# Reading a PC4-like surface through antibody mutants

The surface this antibody covers is a mixed one. Strands offer aromatic and aliphatic side chains beside acidic and basic ones, and a neighboring loop adds a greasy stretch flanked by glutamate and lysines. A good binder has to satisfy both characters at once. The target is a PC4 (transcriptional coactivator p15) C-terminal domain-containing protein from a marine sediment metagenome. PC4 itself is known for binding single-stranded DNA.

Structures and outcomes here are all computed: models of each interface are generated, then scored to predict the effect on binding. Nothing is measured, and whether any design binds is unknown.

Target sequence: MEKEKTIDSFDVSDQFRLKLHTGQFRNEERIDLRLYVIKPEGELDIPTKKGINIHSEHLDRLIQMTEKLKNI

Starting antibody, heavy and light variable domains: VH: QVQLQQSGPEVVKPGASVKMSCKASGYTFTDYVIHWVRQKPGQGLDWIGYIYPENGAIDYDEKFKGKATLTSDTSTSTAYMELSSLRSEDTAVYYCARDADPPYRIGQFGYWGQGTLVTVSS VL: DIVMTQSPDSLAVSLGERVTMNCKSSQSLLLGDEDVPTVAWYQQKPGQSPKLLIYWDDELESGVPDRFSGSGSGTDFTLTISSVQAEDVAVYYCQQVSLTFTFGGGTKLEIK

Numbering runs sequentially along each chain. In the starting model, heavy-chain Tyr50, Tyr52, Ala57 and Ile106 gather around target Leu44. Heavy-chain Pro102 meets target Phe25, and Tyr104 meets target Glu4. On the other side, light-chain Leu31 and Val36 lie against target Phe16, while Trp56 and Asp58 engage target Lys49. This is the first baseline.

## Heavy-chain Tyr32 to Glu, Tyr50 to Asn, Asn55 to Phe

This triple mutant ranks far worse than the baseline, which stays in place. In the baseline, Tyr50 packs on target Leu44 and its side chain hydrogen-bonds to that residue's backbone. Tyr32 has no steady contact, and Asn55 only grazes Leu44. The mutant gives no reliable binding pose, so its new contacts can't be read. Losing the aromatic ring at 50 probably hurts, but the three mutations are not separated.

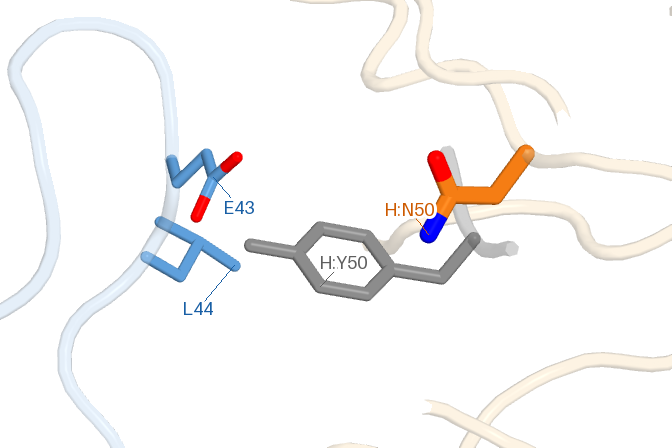
Heavy-chain Tyr50 to Asn, with the old side chain in gray, the new one in orange, and target Glu43 and Leu44 in blue. Dashes in these pictures mark polar contacts in a single prediction; some don't hold up in repeat predictions, and the text doesn't count them.

## Heavy-chain Ala57 to Asn, light-chain Leu29 to Asp, Leu99 to Phe

Another triple mutant, and it too comes out far behind in the prediction; the baseline is unchanged. Ala57 sits against target Glu43 and Leu44, Leu29 has no steady contact, and Leu99 lightly touches target Lys39. No trustworthy placement emerges for the mutant. Putting polar Asn beside Leu44 may be unfavorable, though the result can't be pinned on any one change.

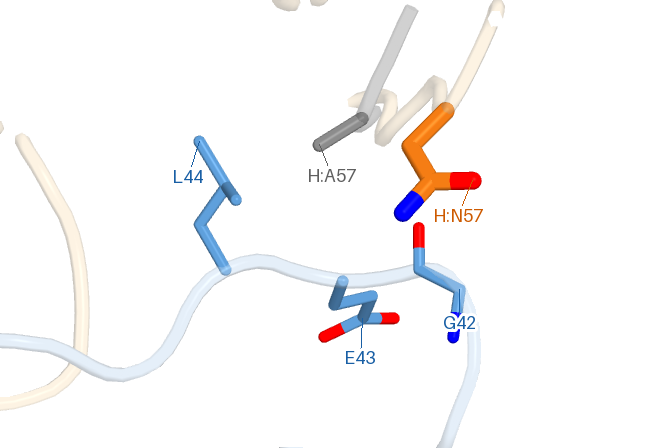
Heavy-chain Ala57 to Asn, shown with target Gly42, Glu43 and Leu44.

## Heavy-chain Tyr50 to Lys, light-chain Val97 to Leu, Ser98 to Tyr

With these three mutations the mutant ranks far worse, and the baseline carries on. Tyr50 again gives up its place on target Leu44, this time to a charged, flexible chain. Light-chain Val97 and Ser98 make only light contact with target Ile46, Ser98 also with Val37. The model can't settle on a binding mode. Lysine lacks the aromatic face that Tyr50 offers Leu44, which may contribute, but the larger light-chain residues could matter as well.

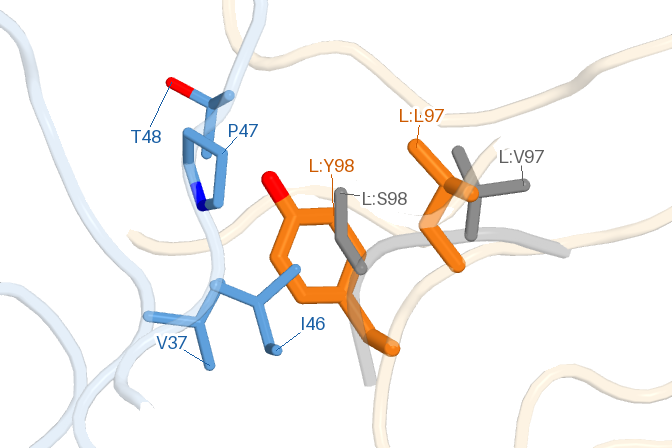
Light-chain Ser98 to Tyr and Val97 to Leu, laid onto the earlier design's pose, near target Val37, Ile46, Pro47 and Thr48.

## Heavy-chain Pro102 to Trp, Tyr104 to Gln, light-chain Trp56 to Glu

Here the mutant ranks worse than the baseline, which is kept. Trp102 actually gains contacts, spreading over target Glu4, Gly23, Gln24, Phe25, Arg30 and Asp32 and hydrogen-bonding to Glu4. Gln104 moves from Glu4 to Arg34. Light-chain Glu56 loses Arg34 and keeps only a faint touch on Lys49. The lost aromatic packing at light-chain 56 may offset the gains, but the three effects remain tangled.

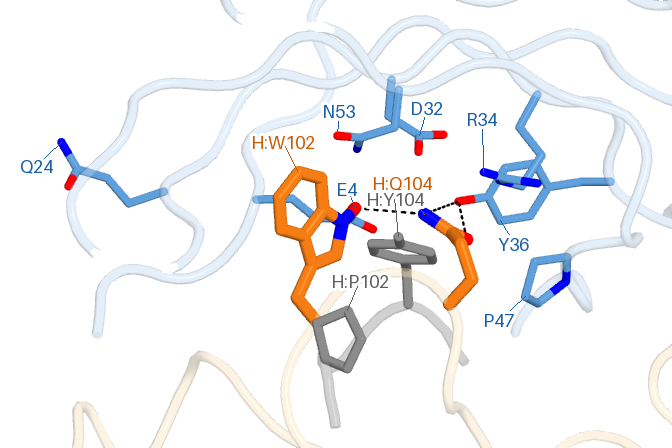
Heavy-chain Pro102 to Trp and Tyr104 to Gln, with target Glu4, Gln24, Asp32, Arg34, Tyr36, Pro47 and Asn53.

## Heavy-chain Asp59 to Glu

This single mutation ranks better, and the mutant becomes the new baseline. Asp59 packs on target Glu43, a residue of the same charge. Glu59 still does, so that repulsion remains, but it also forms a salt bridge with target Lys39. The likely reason is simple: the longer acid can engage a lysine that Asp59 does not.

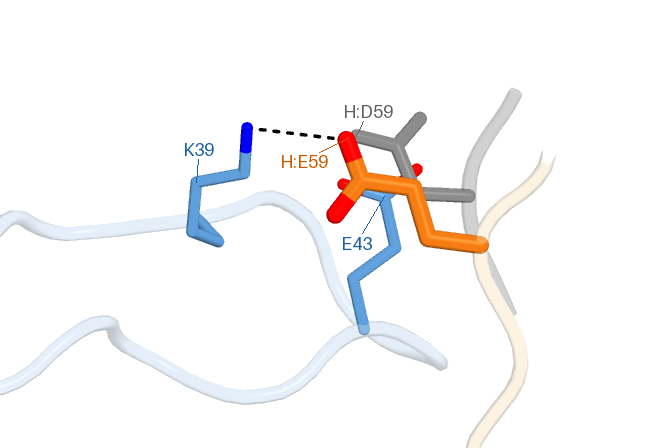
Heavy-chain Asp59 to Glu beside target Lys39 and Glu43.

## Heavy-chain Tyr104 to His, light-chain Leu29 to Val, Trp56 to Thr

Against the new baseline, this mutant falls far behind in the prediction and is not carried forward. Tyr104 now packs on target Asp32, Arg34 and Asn53; His104 keeps only Arg34, with a hydrogen bond. Val29 loses Leu29's packing on target Phe16 and Val37, and Thr56 keeps Lys49 but not Thr48. The salt bridge from light-chain Glu34 to target Lys50 also disappears, though Asp57 gains one with Lys49. All three replacements are smaller, so lost packing is a plausible shared cause.

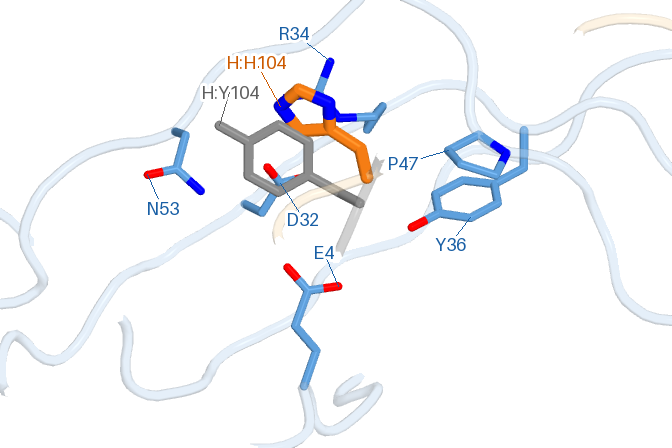
Heavy-chain Tyr104 to His, with target Glu4, Asp32, Arg34, Tyr36, Pro47 and Asn53.

## Heavy-chain Tyr104 to Gln

Tested alone, this mutation ranks worse, so Tyr104 stays in the baseline. The tyrosine's packing on target Asp32, Arg34 and Asn53 gives way to a slight touch on Pro47. Some light-chain packing on Thr48 and Lys49 goes too, while Val36 gains Phe16. Gln has no aromatic ring to cover this patch, which probably explains the drop in this context.

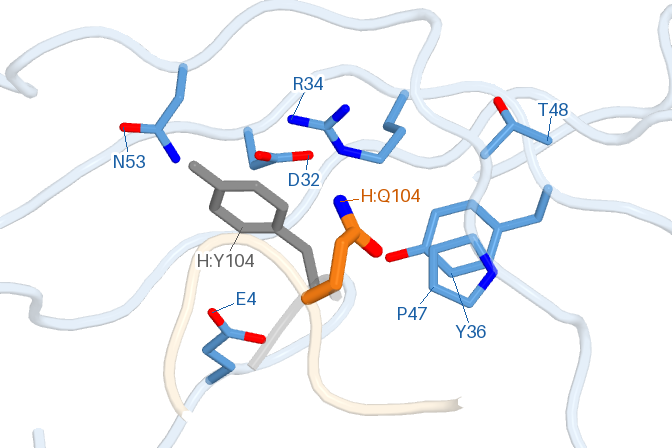
Heavy-chain Tyr104 to Gln, with target Glu4, Asp32, Arg34, Tyr36, Pro47, Thr48 and Asn53.

## Heavy-chain Ala57 to Ser, Ile58 to Leu, Pro103 to Tyr

The outcome for this trio is a worse rank, and the baseline holds. Ser57 still packs on target Leu44, and Leu58 keeps the backbone pairing with Gly42. Tyr103 adds His21 to its packing on Glu4, and its backbone hydrogen-bonds to Tyr36. Meanwhile, neighboring Pro102 loses target Phe25. That loss may matter, but the contacts don't clearly account for the result.

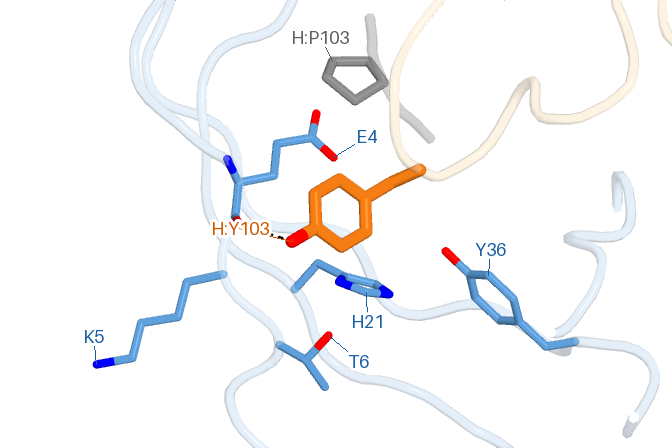
Heavy-chain Pro103 to Tyr, with the old binder laid onto the new pose, near target Glu4, Lys5, Thr6, His21 and Tyr36.

## Heavy-chain Ala57 to Ile, Ile106 to Phe, light-chain Leu99 to Tyr

This combination comes out ahead in the prediction and becomes the baseline. Ile57 stays on target Leu44, while Phe106 covers Leu44, Ile46 and Pro47, adding Ile46 to what Ile106 reached. Light-chain Tyr99 keeps its backbone hydrogen bond to Lys39 and adds packing on Val37. The pairing between heavy-chain Ile58 and Gly42 is lost, as is Asp101's packing on Phe25. Broader hydrophobic contact is the likely gain, with credit shared among the three.

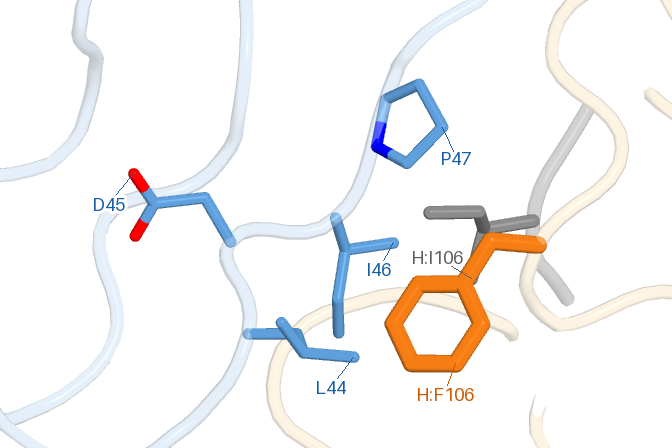
Heavy-chain Ile106 to Phe, with target Leu44, Asp45, Ile46 and Pro47.

## Heavy-chain Tyr50 to Trp

Although it swaps one aromatic for another, this mutant ranks far worse, and Tyr50 remains. The modelled complex loses any dependable pose. Tyr50 combines ring packing on target Leu44 with a side-chain hydrogen bond to its backbone. Trp is bulkier and lacks the hydroxyl, so it may fail to replace that combination.

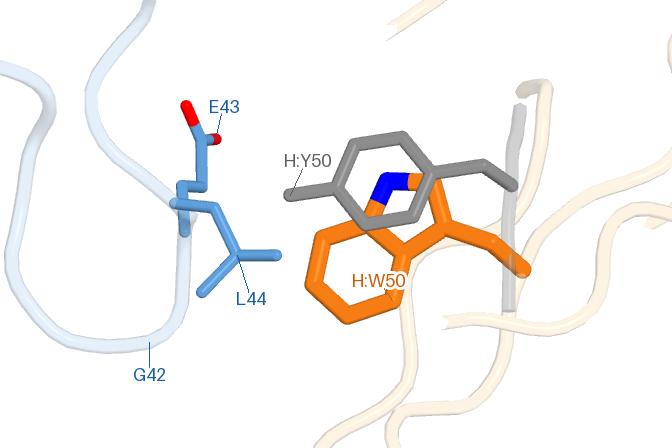
Heavy-chain Tyr50 to Trp, with target Gly42, Glu43 and Leu44.

## Light-chain Leu30 to Gly, Asp35 to Thr, Tyr99 to Asn

These three light-chain mutations leave the mutant ranking far worse, and they are dropped. Thr35 gains packing on target Lys49 and Lys50, and Asn99 hydrogen-bonds to Lys39 but no longer packs on Val37. The whole pose shifts, and heavy-chain Glu59 loses its salt bridge with Lys39. Replacing an aromatic with a small polar residue at 99 may weaken the hold on Val37, but no single mutation can be blamed.

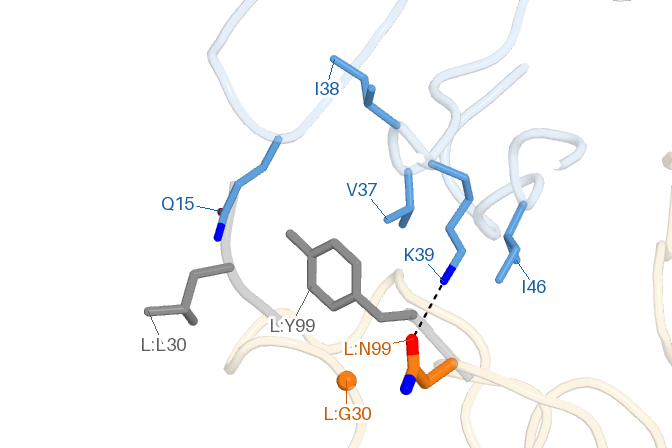
Light-chain Tyr99 to Asn and Leu30 to Gly, with target Gln15, Val37, Ile38, Lys39 and Ile46.

## Heavy-chain Tyr104 to Gln, on the newer baseline

Retested in the improved design, the same mutation ranks level with the baseline, which is retained. Tyr104 now hydrogen-bonds to target Glu4 and Asp32 and packs on both, plus Arg34 and Pro47. Gln104 hydrogen-bonds to Glu4 and Tyr36 and still packs on Asp32, Arg34 and Pro47. Because Gln keeps much of the contact this time, the neutral prediction makes sense. The value of tyrosine here depends on its surroundings.

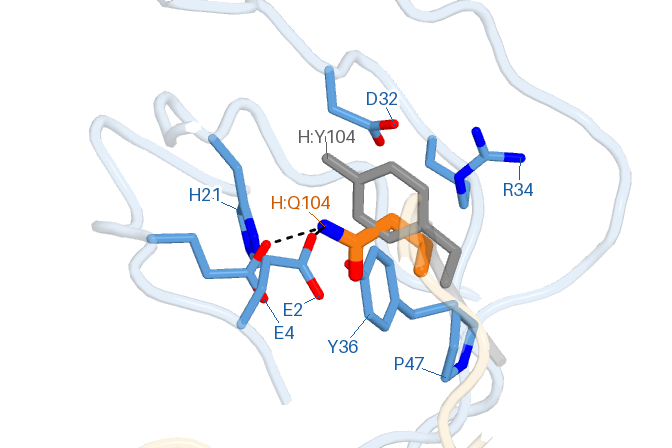
Heavy-chain Tyr104 to Gln in the newer baseline, with target Glu2, Glu4, His21, Asp32, Arg34, Tyr36 and Pro47.

## Heavy-chain Asn55 to Asp, Ile57 to Gly, Phe106 to Ile

The prediction places this mutant far behind, leaving the baseline alone. Ile57 and Phe106 both pack on target Leu44, with Phe106 also covering Ile46 and Pro47; Asn55 has no steady contact. Once all three change, the binding pose is no longer dependable. Trimming hydrophobic bulk around Leu44 is a plausible cause, though Ile106 was workable in earlier baselines and Asp55 also changes the charge.

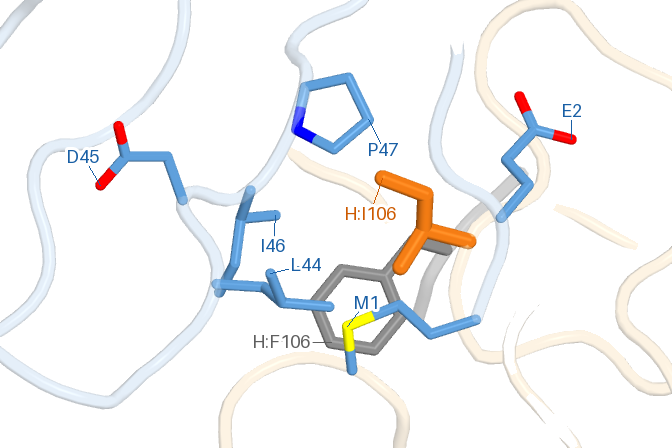
Heavy-chain Phe106 to Ile, with target Met1, Glu2, Leu44, Asp45, Ile46 and Pro47.

## Heavy-chain Tyr52 to Phe, light-chain Leu31 to Glu, Phe101 to Gly

As a group, these mutations rank far worse and are rejected. Phe52 still packs on target Leu44. Light-chain Glu31, however, loses Leu31's packing on Phe16 and Leu35, and Gly101 abandons Ile46. Salt bridging between heavy-chain Glu54 and target Lys3 also vanishes. Removing two hydrophobic side chains from a greasy patch likely hurts, but their shares can't be separated.

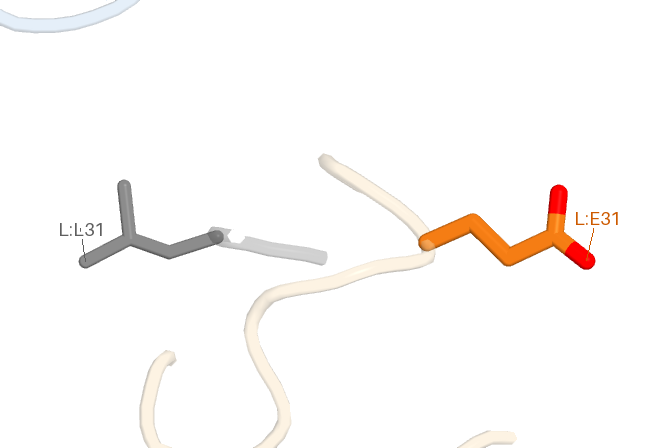
Light-chain Leu31 to Glu, with the old binder laid onto the new pose and no target residue close enough to be drawn.

## Heavy-chain Gln108 to His, light-chain Leu30 to Asn, Ser98 to Gly

This mutant ranks better and replaces the baseline. The contacts barely explain why. Position 108 has no steady contact before or after. Light-chain 30 continues to brush target Gln15 and Phe16, and light-chain 98 continues to brush Val37 and Ile46. The benefit belongs to the set, and its source is unclear.

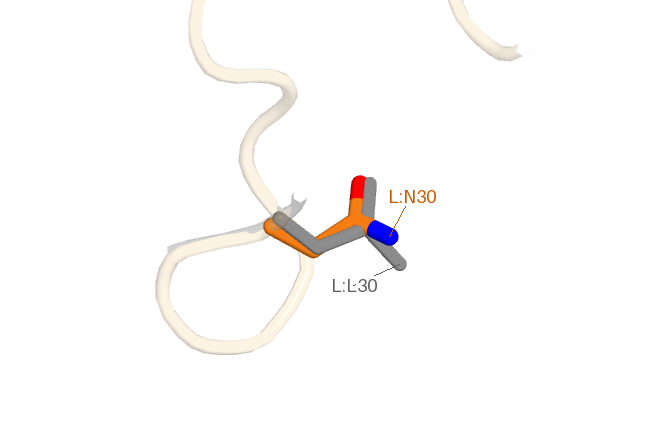
Light-chain Leu30 to Asn, with no target residue close enough to be drawn.

## Heavy-chain Tyr52 to Asp, Glu54 to Asp, Pro103 to Ser

Measured against that updated baseline, this mutant ranks worse and goes no further. Tyr52 packs on target Met1 and Leu44, but Asp52 only skims Lys3 and Leu44. Asp54 gains a salt bridge with Lys3. Ser103 keeps just weak contact where Pro103 packs on Met1, Glu4 and Phe25. One new charge pair probably doesn't repay the lost packing.

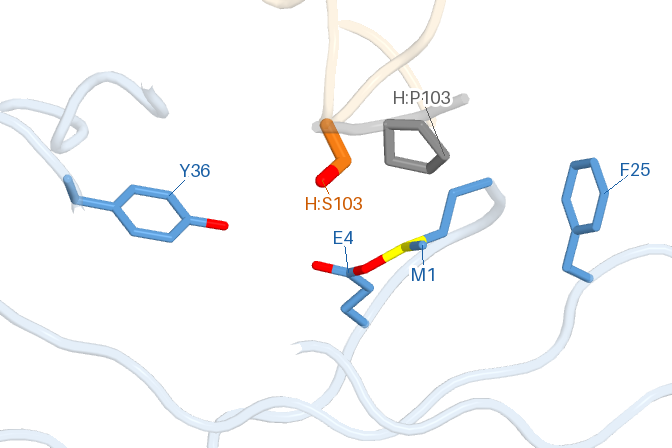
Heavy-chain Pro103 to Ser, with target Met1, Glu4, Phe25 and Tyr36.

## Heavy-chain Glu54 to Asp, Pro103 to Val, light-chain Glu34 to Gly

Far worse is the predicted rank for this mutant, so the baseline stands. Val103 packs on target Glu4 and His21 but leaves Met1 and Phe25. Light-chain Gly34 gives up the salt bridge with Lys50, and nearby Glu59 loses its own with Lys49. Heavy-chain Asp54 merely brushes Lys3. Less negative charge facing the lysines is a reasonable suspect, though not an isolated one.

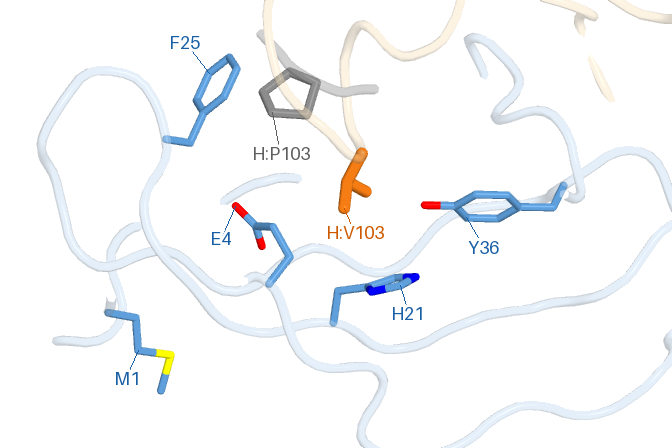
Heavy-chain Pro103 to Val, with target Met1, Glu4, His21, Phe25 and Tyr36.

## The overall best

The best design is the baseline created by the Gln108 to His, Leu30 to Asn and Ser98 to Gly mutant. It also carries heavy-chain Ile57, Glu59 and Phe106 and light-chain Tyr99. It ranks far better than the starting antibody, with a confident predicted interface.

Best design, heavy and light variable domains: VH: QVQLQQSGPEVVKPGASVKMSCKASGYTFTDYVIHWVRQKPGQGLDWIGYIYPENGIIEYDEKFKGKATLTSDTSTSTAYMELSSLRSEDTAVYYCARDADPPYRFGHFGYWGQGTLVTVSS VL: DIVMTQSPDSLAVSLGERVTMNCKSSQSLNLGDEDVPTVAWYQQKPGQSPKLLIYWDDELESGVPDRFSGSGSGTDFTLTISSVQAEDVAVYYCQQVGYTFTFGGGTKLEIK

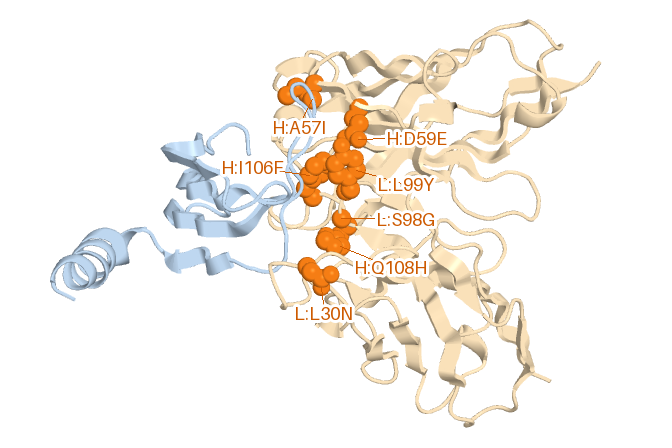
The whole final complex, with the target in pale blue, the binder in pale orange, and side chains that differ from the start as orange spheres.

## What this target wants from a binder

The predictions favor a hydrophobic grip on target Leu44, Ile46 and Pro47. Heavy-chain Tyr50 is central: Trp fails there on its own, and Asn and Lys fail within groups. Around it, Ile57 and Phe106 belong to a favorable set, while polar or minimal residues at 57 appear only in losing ones. An aromatic at heavy-chain 52 keeps contact with Leu44, whereas Asp nearly loses it.

The clearest charge lesson is heavy-chain Glu59, which reaches target Lys39 and improves the rank by itself. Light-chain Glu34, Asp58 and Glu59 similarly answer Lys49 and Lys50, so keeping acids there looks sensible. Light-chain Leu29, Leu31 and Phe101 should stay hydrophobic to cover Phe16, Leu35 and Ile46, and Trp56 is worth keeping over Lys49.

Some positions call for restraint. Every replacement of heavy-chain Pro103 appears in a losing group, even when it adds contacts. Heavy-chain Tyr104 is the safer choice, though Gln becomes acceptable in the improved context. At light-chain 99, Tyr appears in a favorable set, while Phe and Asn appear in failed ones. Above all, the predictions advise against trading buried-looking hydrophobic contact for an isolated polar one, and against judging a mutation by its number of contacts alone.